Student: How does a binder grip a set of strands where lysines and acidic side chains lie among aromatic rings and a methionine? The target is the epsilon subunit of the F-type H+-transporting ATPase from Peptostreptococcus: MFKLKVVTPHKTFYDEIAEMVIFKTIVGDRAILRGHVPIVTGIKEGKLKIKKDGKFMYAEIGNGFVTVDPNSETVIVTERAEWGAEE

The starting binder is this nanobody: QVQLVESGGGLVQAGGSLRLSCTASGRSVSTLGMAWFRQAPGKERDRVSAITAPLGRTWYHDSVKGRFTISRDNAKNTVYLQMNSLKPEDTAVYYCAASLGYQIRSEEDVDYWGQGTQVTVSS

Structure prediction before any mutation:
């Protein structure tokens, strides 16, 4: 598990523990789990998947960036975010 | 763009029960963090119970745990607060609150408020 924060210009969309987060990049989908190496990379608009308590939650997000620090703390900054229906 | 309308408040004797309803329009309640707050006379507005989007995890203030139950009915686009074993200390205006984010932990998270419904518990 790791800390995940998803923020938009006007609101913190998600600020809780997660087991996994999956987002789109220009080179394909990426997954972050605890122990992932530190990175800073761009996010393409599209589906965001967050795993918590063994279940996936789905959101639509805009373009943005993700940072992962040495403690796996993950911050996604995006233009917009909105919950969607389950897959 | 989201509107919240509370109902179900009223006068009840101690030990009784009430069910509050909060019907949303403009957006599905399954995509909203939802909460009930209450404000007693002369006191600050406090969070009573909350339910997260989209998986529906619940939270209760210690003073109501075991007596109150938050639930939602996606078909009716409504969130409920079932209040059992009511005490005079539960007397307050109850407000429905909604957030576009995951959860409501405090008033700072709230994007939309209802007008409130009065609950009065007599001895």
């Amino acid at each position: 598990m790791f800390k995940l924060k998803v923020v938009t210009p006007h609101k913190t969309f998600y600020d809780e523990i997660a087991e996994m987060v999956i987002f789109k990049t220009i080179v394909g989908d990426r997954a972050i789990l605890r122990g992932h190496v530190p990175i800073v990379t761009g996010i393409k608009e599209g589906k965001l998947k967050i795993k918590k308590d063994g279940k996936f939650m789905y959101a639509e997000i805009g373009n943005g960036f993700v940072t992962v620090d040495p403690n796996s703390e993950t911050v996604i900054v995006t233009e917009r975010a909105e919950w969607g229906a389950e897959e | 763009q989201v509107q919240l309308v509370e109902s179900g408040g009223g006068l009840v004797q101690a030990g009784g029960s009430l069910r509050l309803s909060c019907t949303a329009s403009g957006r599905s309640v399954s995509t909203l963090g939802m909460a009930w707050f209450r404000q007693a006379p002369g006191k600050e507005r406090d969070r009573v119970s909350a339910i997260t989007a989209p998986l529906g995890r619940t939270w209760y203030h210690d003073s109501v745990k075991g007596r109150f139950t938050i639930s939602r009915d996606n078909a009716k686009n409504t969130v409920y607060l079932q209040m059992n074993s009511l005490k005079p200390e539960d007397t307050a205006v109850y407000y429905c609150a909604a957030s576009l984010g995951y959860q409501i932990r405090s008033e700072e998270d709230v994007d939309y408020w209802g007008q409130g419904t009065q609950v009065t518990v007599s001895s």

Tutor: It has to cover the greasy groups while accommodating charges of both signs. All structures and outcomes here are computed predictions, untested by experiment. Numbering is sequential along each chain, with no antibody scheme.

At the start, the binder's Tyr102 in CDR3 makes a backbone hydrogen bond with target Phe13 and lies against Tyr14, Glu16, Lys52, Met57 and Trp83. From CDR2, Pro54 and Leu55 cover target Met57, while Arg27 in CDR1 pairs with target Glu82.

Student: Each swap is in the binder, and each mutant is compared with the best design so far. What does glutamine 103 to arginine do?

Tutor: The modelled interaction gets stronger. This CDR3 glutamine only brushes target Asp15 and Glu16, whereas the long, positive arginine forms a salt bridge with Glu16, the likely source of the gain. Binder Arg27 and Gly101 also gain hydrogen bonds to target Trp83. Arg103 is carried forward.

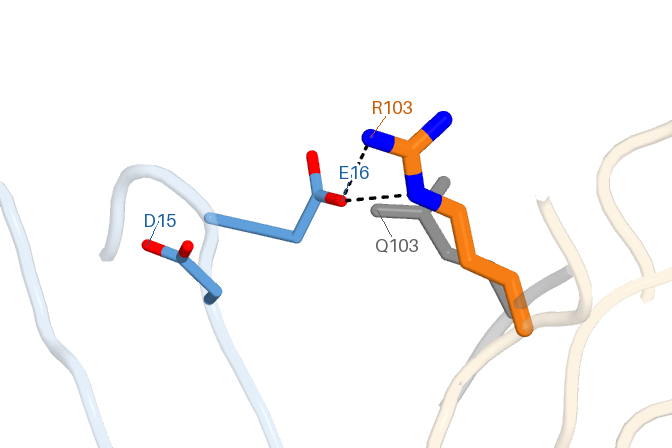
Glutamine 103 to arginine near target Asp15 and Glu16, with old side chains gray, new ones orange and target residues blue. Dashes in these pictures mark polar contacts in a single prediction; the text follows the consensus of the predictions, so the two can differ.

Student: What about serine 99 to leucine with tyrosine 102 to phenylalanine?

Tutor: That ranks far worse, with no reliable binding pose. Leucine cannot replace Ser99's hydrogen bond to target Lys11, and phenylalanine lacks the tyrosine hydroxyl, but their effects cannot be separated.

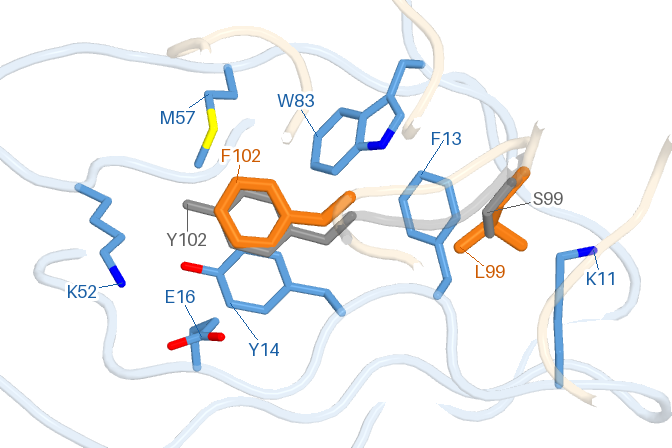
The swaps at 99 and 102 amid target Lys11, Phe13, Tyr14 and Trp83.

Student: And alanine 53 to phenylalanine, leucine 100 to phenylalanine and arginine 103 to lysine?

Tutor: They are predicted to impair binding severely, and the complex becomes uncertain. Ala53 rests against target Trp83 and Leu100 grazes it, so rings might crowd that spot. The shorter lysine might also pair less well with target Glu16.

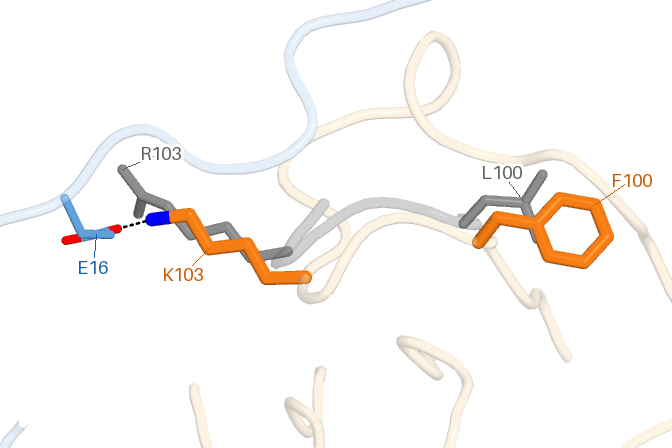
The swaps at 100 and 103, with target Glu16.

Student: Suppose we take leucine 55 to isoleucine, arginine 57 to histidine and leucine 100 to phenylalanine.

Tutor: The mutant ranks worse. Ile55 keeps target Met57 but trades Lys55 for Lys52. His57 touches and hydrogen-bonds to target Asp53, replacing a salt bridge, while Phe100 makes only glancing contact. Binder Ala53 and Gly101 lose their hold on target Trp83. No single swap can be blamed.

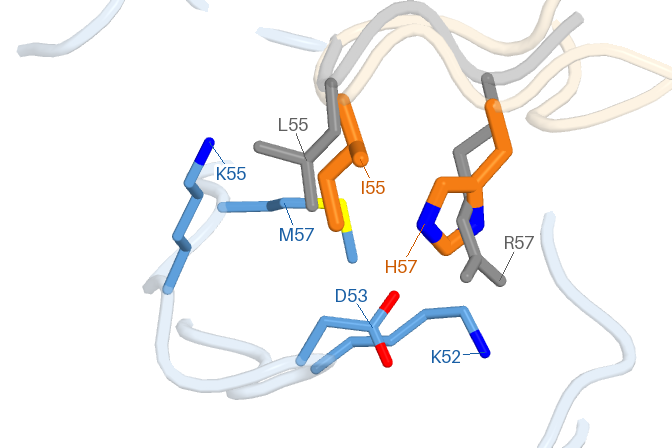
The swaps at 55 and 57 beside target Lys52, Asp53, Lys55 and Met57.

Student: How does serine 30 to glycine fare with tyrosine 102 to arginine?

Tutor: The modelled interaction gets much weaker, and no dependable pose emerges. Ser30 has no lasting target contact, so I suspect position 102, where a flexible cation replaces a ring nestled among largely nonpolar groups.

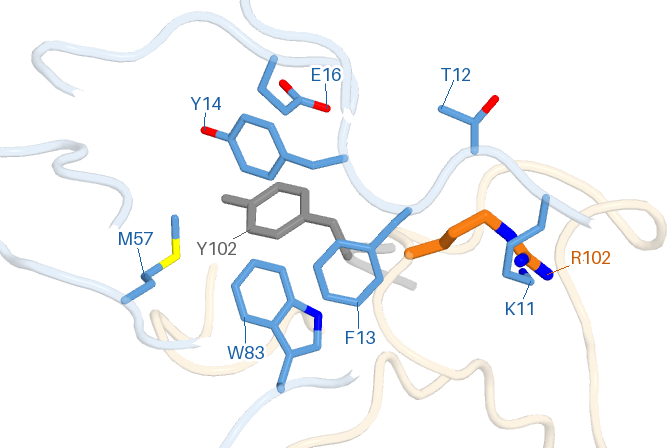
Tyrosine 102 to arginine, overlaid on the earlier pose, near target Phe13, Tyr14 and Trp83.

Student: What of serine 99 to phenylalanine, glycine 101 to methionine and tyrosine 102 to histidine?

Tutor: This ranks far worse and cannot be placed with confidence. Phenylalanine cannot copy serine's hydrogen bond to target Lys11, methionine adds bulk where glycine's backbone meets target Trp83, and histidine offers a smaller, more polar ring. Any could contribute.

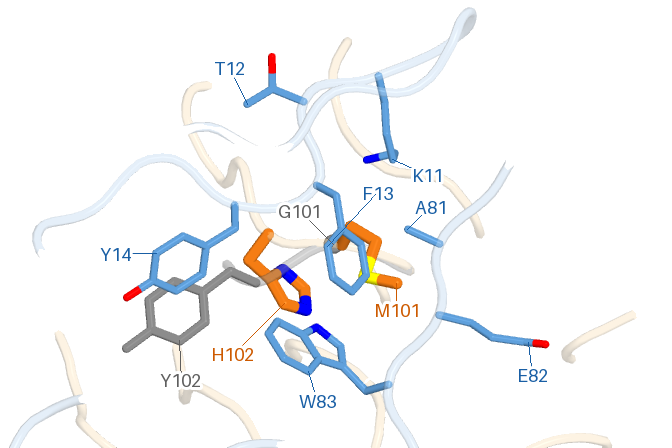
The swaps at 101 and 102, overlaid on the earlier pose, near target Phe13, Tyr14 and Trp83.

Student: And leucine 100 to alanine alone?

Tutor: The ranking hardly moves. Both residues merely skim target Phe13 and Trp83, suggesting that this side chain contributes little. Binder Arg27 loses its hydrogen bond to the target's Trp83 backbone at no clear cost. Leucine stays.

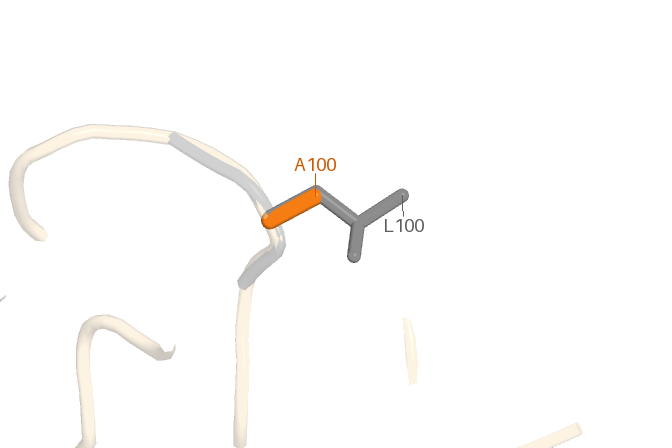
Leucine 100 to alanine, with no target residue near enough to draw.

Student: What happens with leucine 55 to threonine?

Tutor: It is predicted to impair binding greatly. Leucine lies against target Lys55 and Met57, while the shorter, more polar threonine reaches only Met57. A lysine's stem is hydrocarbon, so leucine probably supplies useful nonpolar cover there.

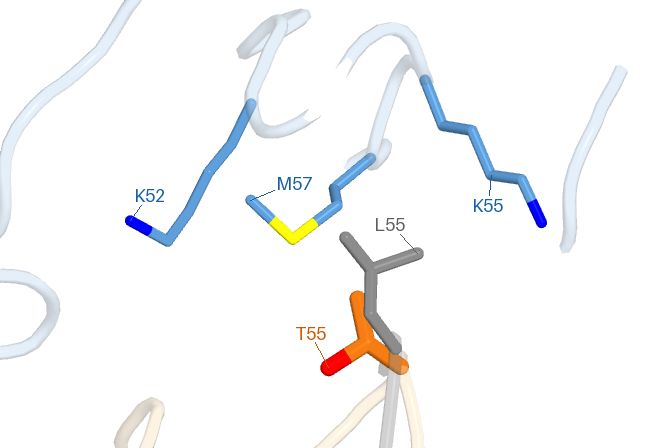
Leucine 55 to threonine beside target Lys52, Lys55 and Met57.

Student: How about serine 28 to threonine with glycine 101 to valine?

Tutor: The pair ranks better and joins the best design so far. Position 28 stays clear of the target, but Val101 fits against target Lys11, Thr12 and Phe13, making added nonpolar contact the likelier cause. Binder Leu100 now makes the backbone hydrogen bond to target Trp83, and Leu55 reaches target Lys52, although Ser99 lets go of Lys11.

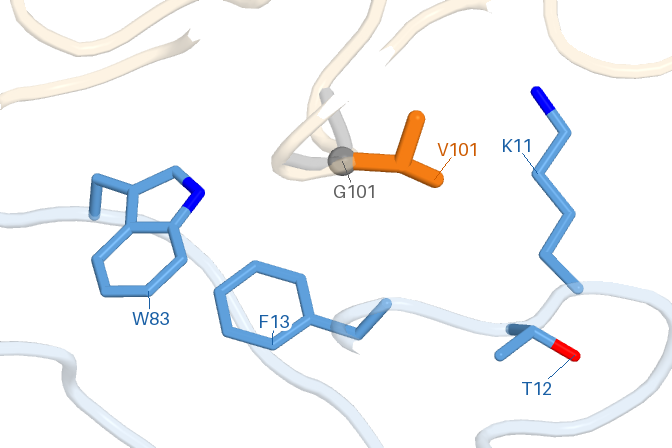
Glycine 101 to valine with target Lys11, Thr12, Phe13 and Trp83.

Student: Then threonine 31 to isoleucine, leucine 55 to histidine and tyrosine 102 to arginine?

Tutor: The modelled interaction gets far weaker, leaving no trustworthy pose. Thr31 sits against target Trp83, and the other swaps put more polar groups where Leu55 and Tyr102 cover target Met57. Losing that cover is a plausible cause.

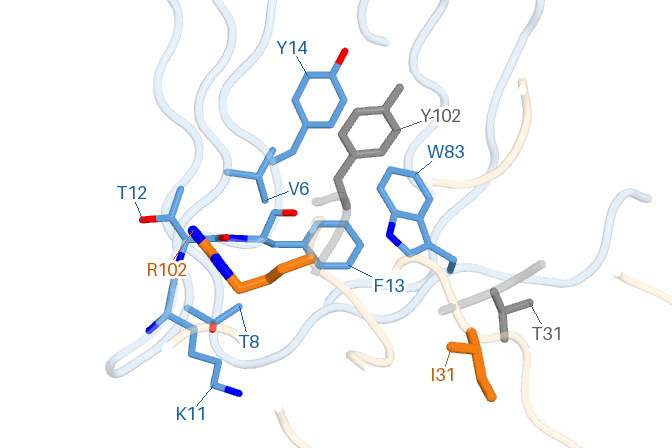
The swaps at 31 and 102, overlaid on the earlier pose, near target Phe13, Tyr14 and Trp83.

Student: What do glycine 33 to alanine, glycine 56 to serine and arginine 57 to serine give?

Tutor: They are predicted to improve binding, and all are kept. The contacts don't readily explain it, since none of the new residues touches the target consistently. The salt bridge from position 57 to target Asp53 goes, as does binder Ala53's contact with target Trp83, while Arg27 settles against target Glu82. Replacing glycines may steady the loops, or removing arginine may ease repulsion from target Lys52.

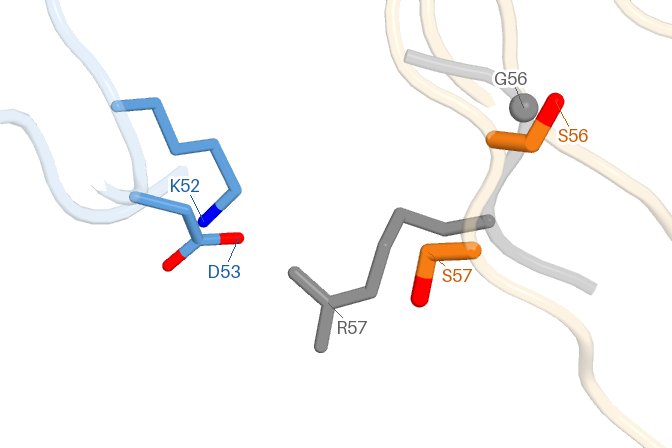
The swaps at 56 and 57 near target Lys52 and Asp53.

Student: And leucine 100 to phenylalanine together with tyrosine 102 to phenylalanine?

Tutor: It ranks worse. Phe100 keeps the backbone bond to target Trp83, and Phe102 keeps all of tyrosine's partners, so the contacts offer no explanation. Either the added bulk or the missing hydroxyl could matter.

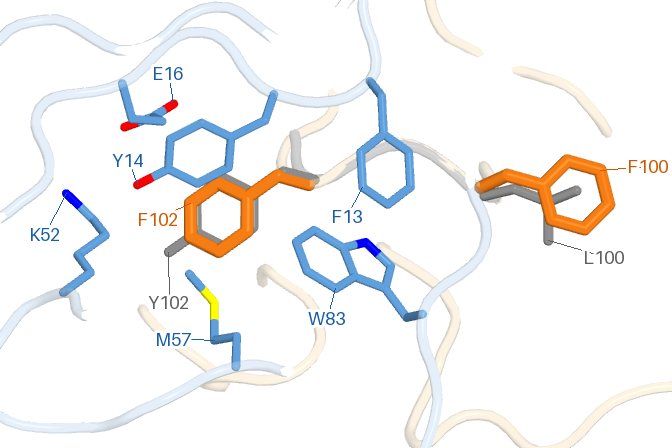
The swaps at 100 and 102 amid target Phe13, Tyr14, Met57 and Trp83.

Student: What does aspartate 109 to threonine change?

Tutor: The modelled interaction stays about the same. This CDR3 residue hydrogen-bonds to target Lys11 through its backbone, which threonine does too, so the charge seems dispensable. Aspartate remains.

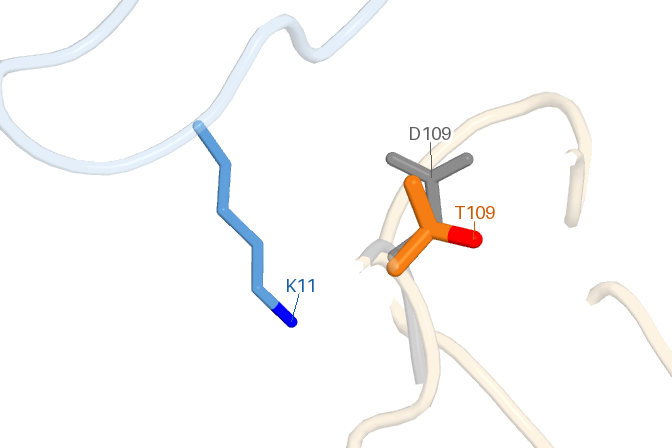
Aspartate 109 to threonine beside target Lys11.

Student: And valine 101 to aspartate?

Tutor: That ranks far worse, and the pose becomes unreliable. Valine lies against target Lys11, Thr12 and Phe13. Despite the nearby lysine, stripping water from a carboxylate in that snug spot probably costs too much.

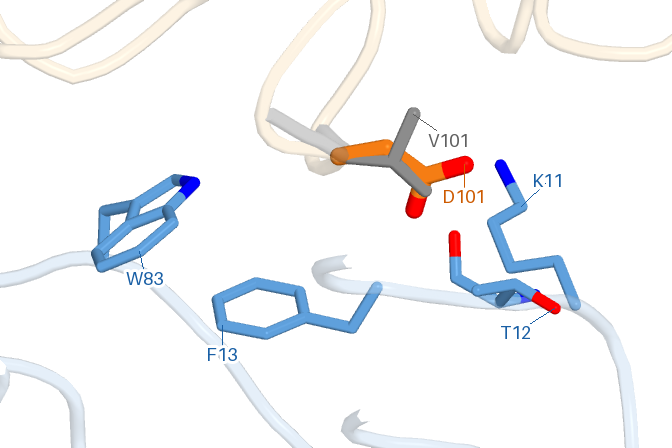
Valine 101 to aspartate with target Lys11, Thr12, Phe13 and Trp83.

Student: What about leucine 100 to arginine?

Tutor: Predicted binding is essentially unchanged. Arginine keeps the backbone bond to target Trp83 and adds a salt bridge with Glu82, perhaps worth little because binder Arg27 already pairs there. Leucine is retained.

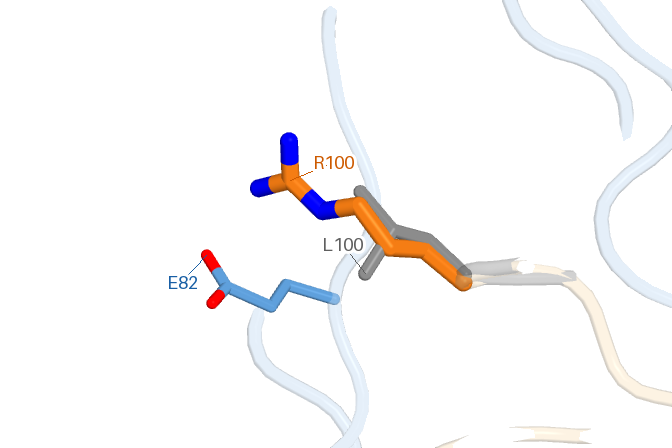
Leucine 100 to arginine near target Glu82.

Student: How do arginine 27 to methionine, threonine 31 to asparagine and valine 110 to glutamine fare?

Tutor: The modelled interaction gets much weaker, so they are dropped. Met27 loses the salt bridge to target Glu82 and the hydrogen bond to Trp83's backbone. Asn31 only grazes Trp83, Gln110 loses the backbone bond to target Lys11, and binder Leu55 slips off target Lys52. These losses may add up.

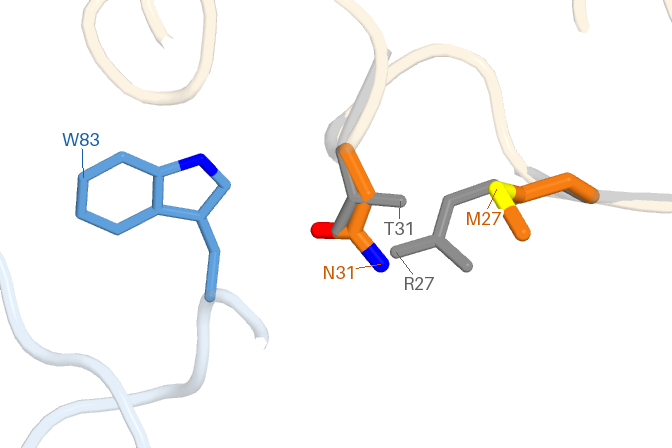
The swaps at 27 and 31 near target Trp83, with the old binder overlaid on the new pose.

Student: Which design comes out best overall?

Tutor: The one carrying Thr28, Ala33, Ser56, Ser57, Val101 and Arg103, which ranks far better than the start and has a confidently predicted interface: QVQLVESGGGLVQAGGSLRLSCTASGRTVSTLAMAWFRQAPGKERDRVSAITAPLSSTWYHDSVKGRFTISRDNAKNTVYLQMNSLKPEDTAVYYCAASLVYRIRSEEDVDYWGQGTQVTVSS

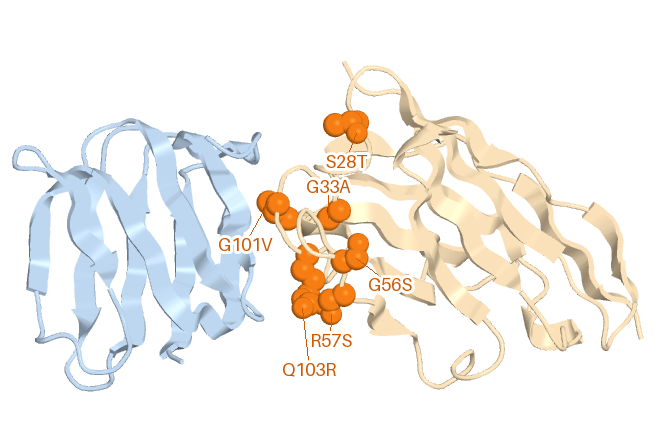
The final complex, with the target pale blue, the binder pale orange and changed side chains as orange spheres.

Student: So what does this target want from a binder?

Tutor: The predictions favor a largely nonpolar core: Val101 against target Lys11, Thr12 and Phe13, Leu55 over Met57 and the lysine stems, and Pro54 and Thr31 against Trp83. Tyr102 seems central, since every mutant replacing it ranks worse, though it is never changed alone.

Around that core they favor complementary charges, with binder Arg103 and Arg105 at target Glu16, Arg27 at Glu82 and Asp111 at Lys11. Positions 100 and 109 bond through their backbones and tolerate some variety, although every mutant with Phe100 ranks worse. The predictions argue against a short polar residue at 55, an acid at 101, and assuming that every salt bridge helps.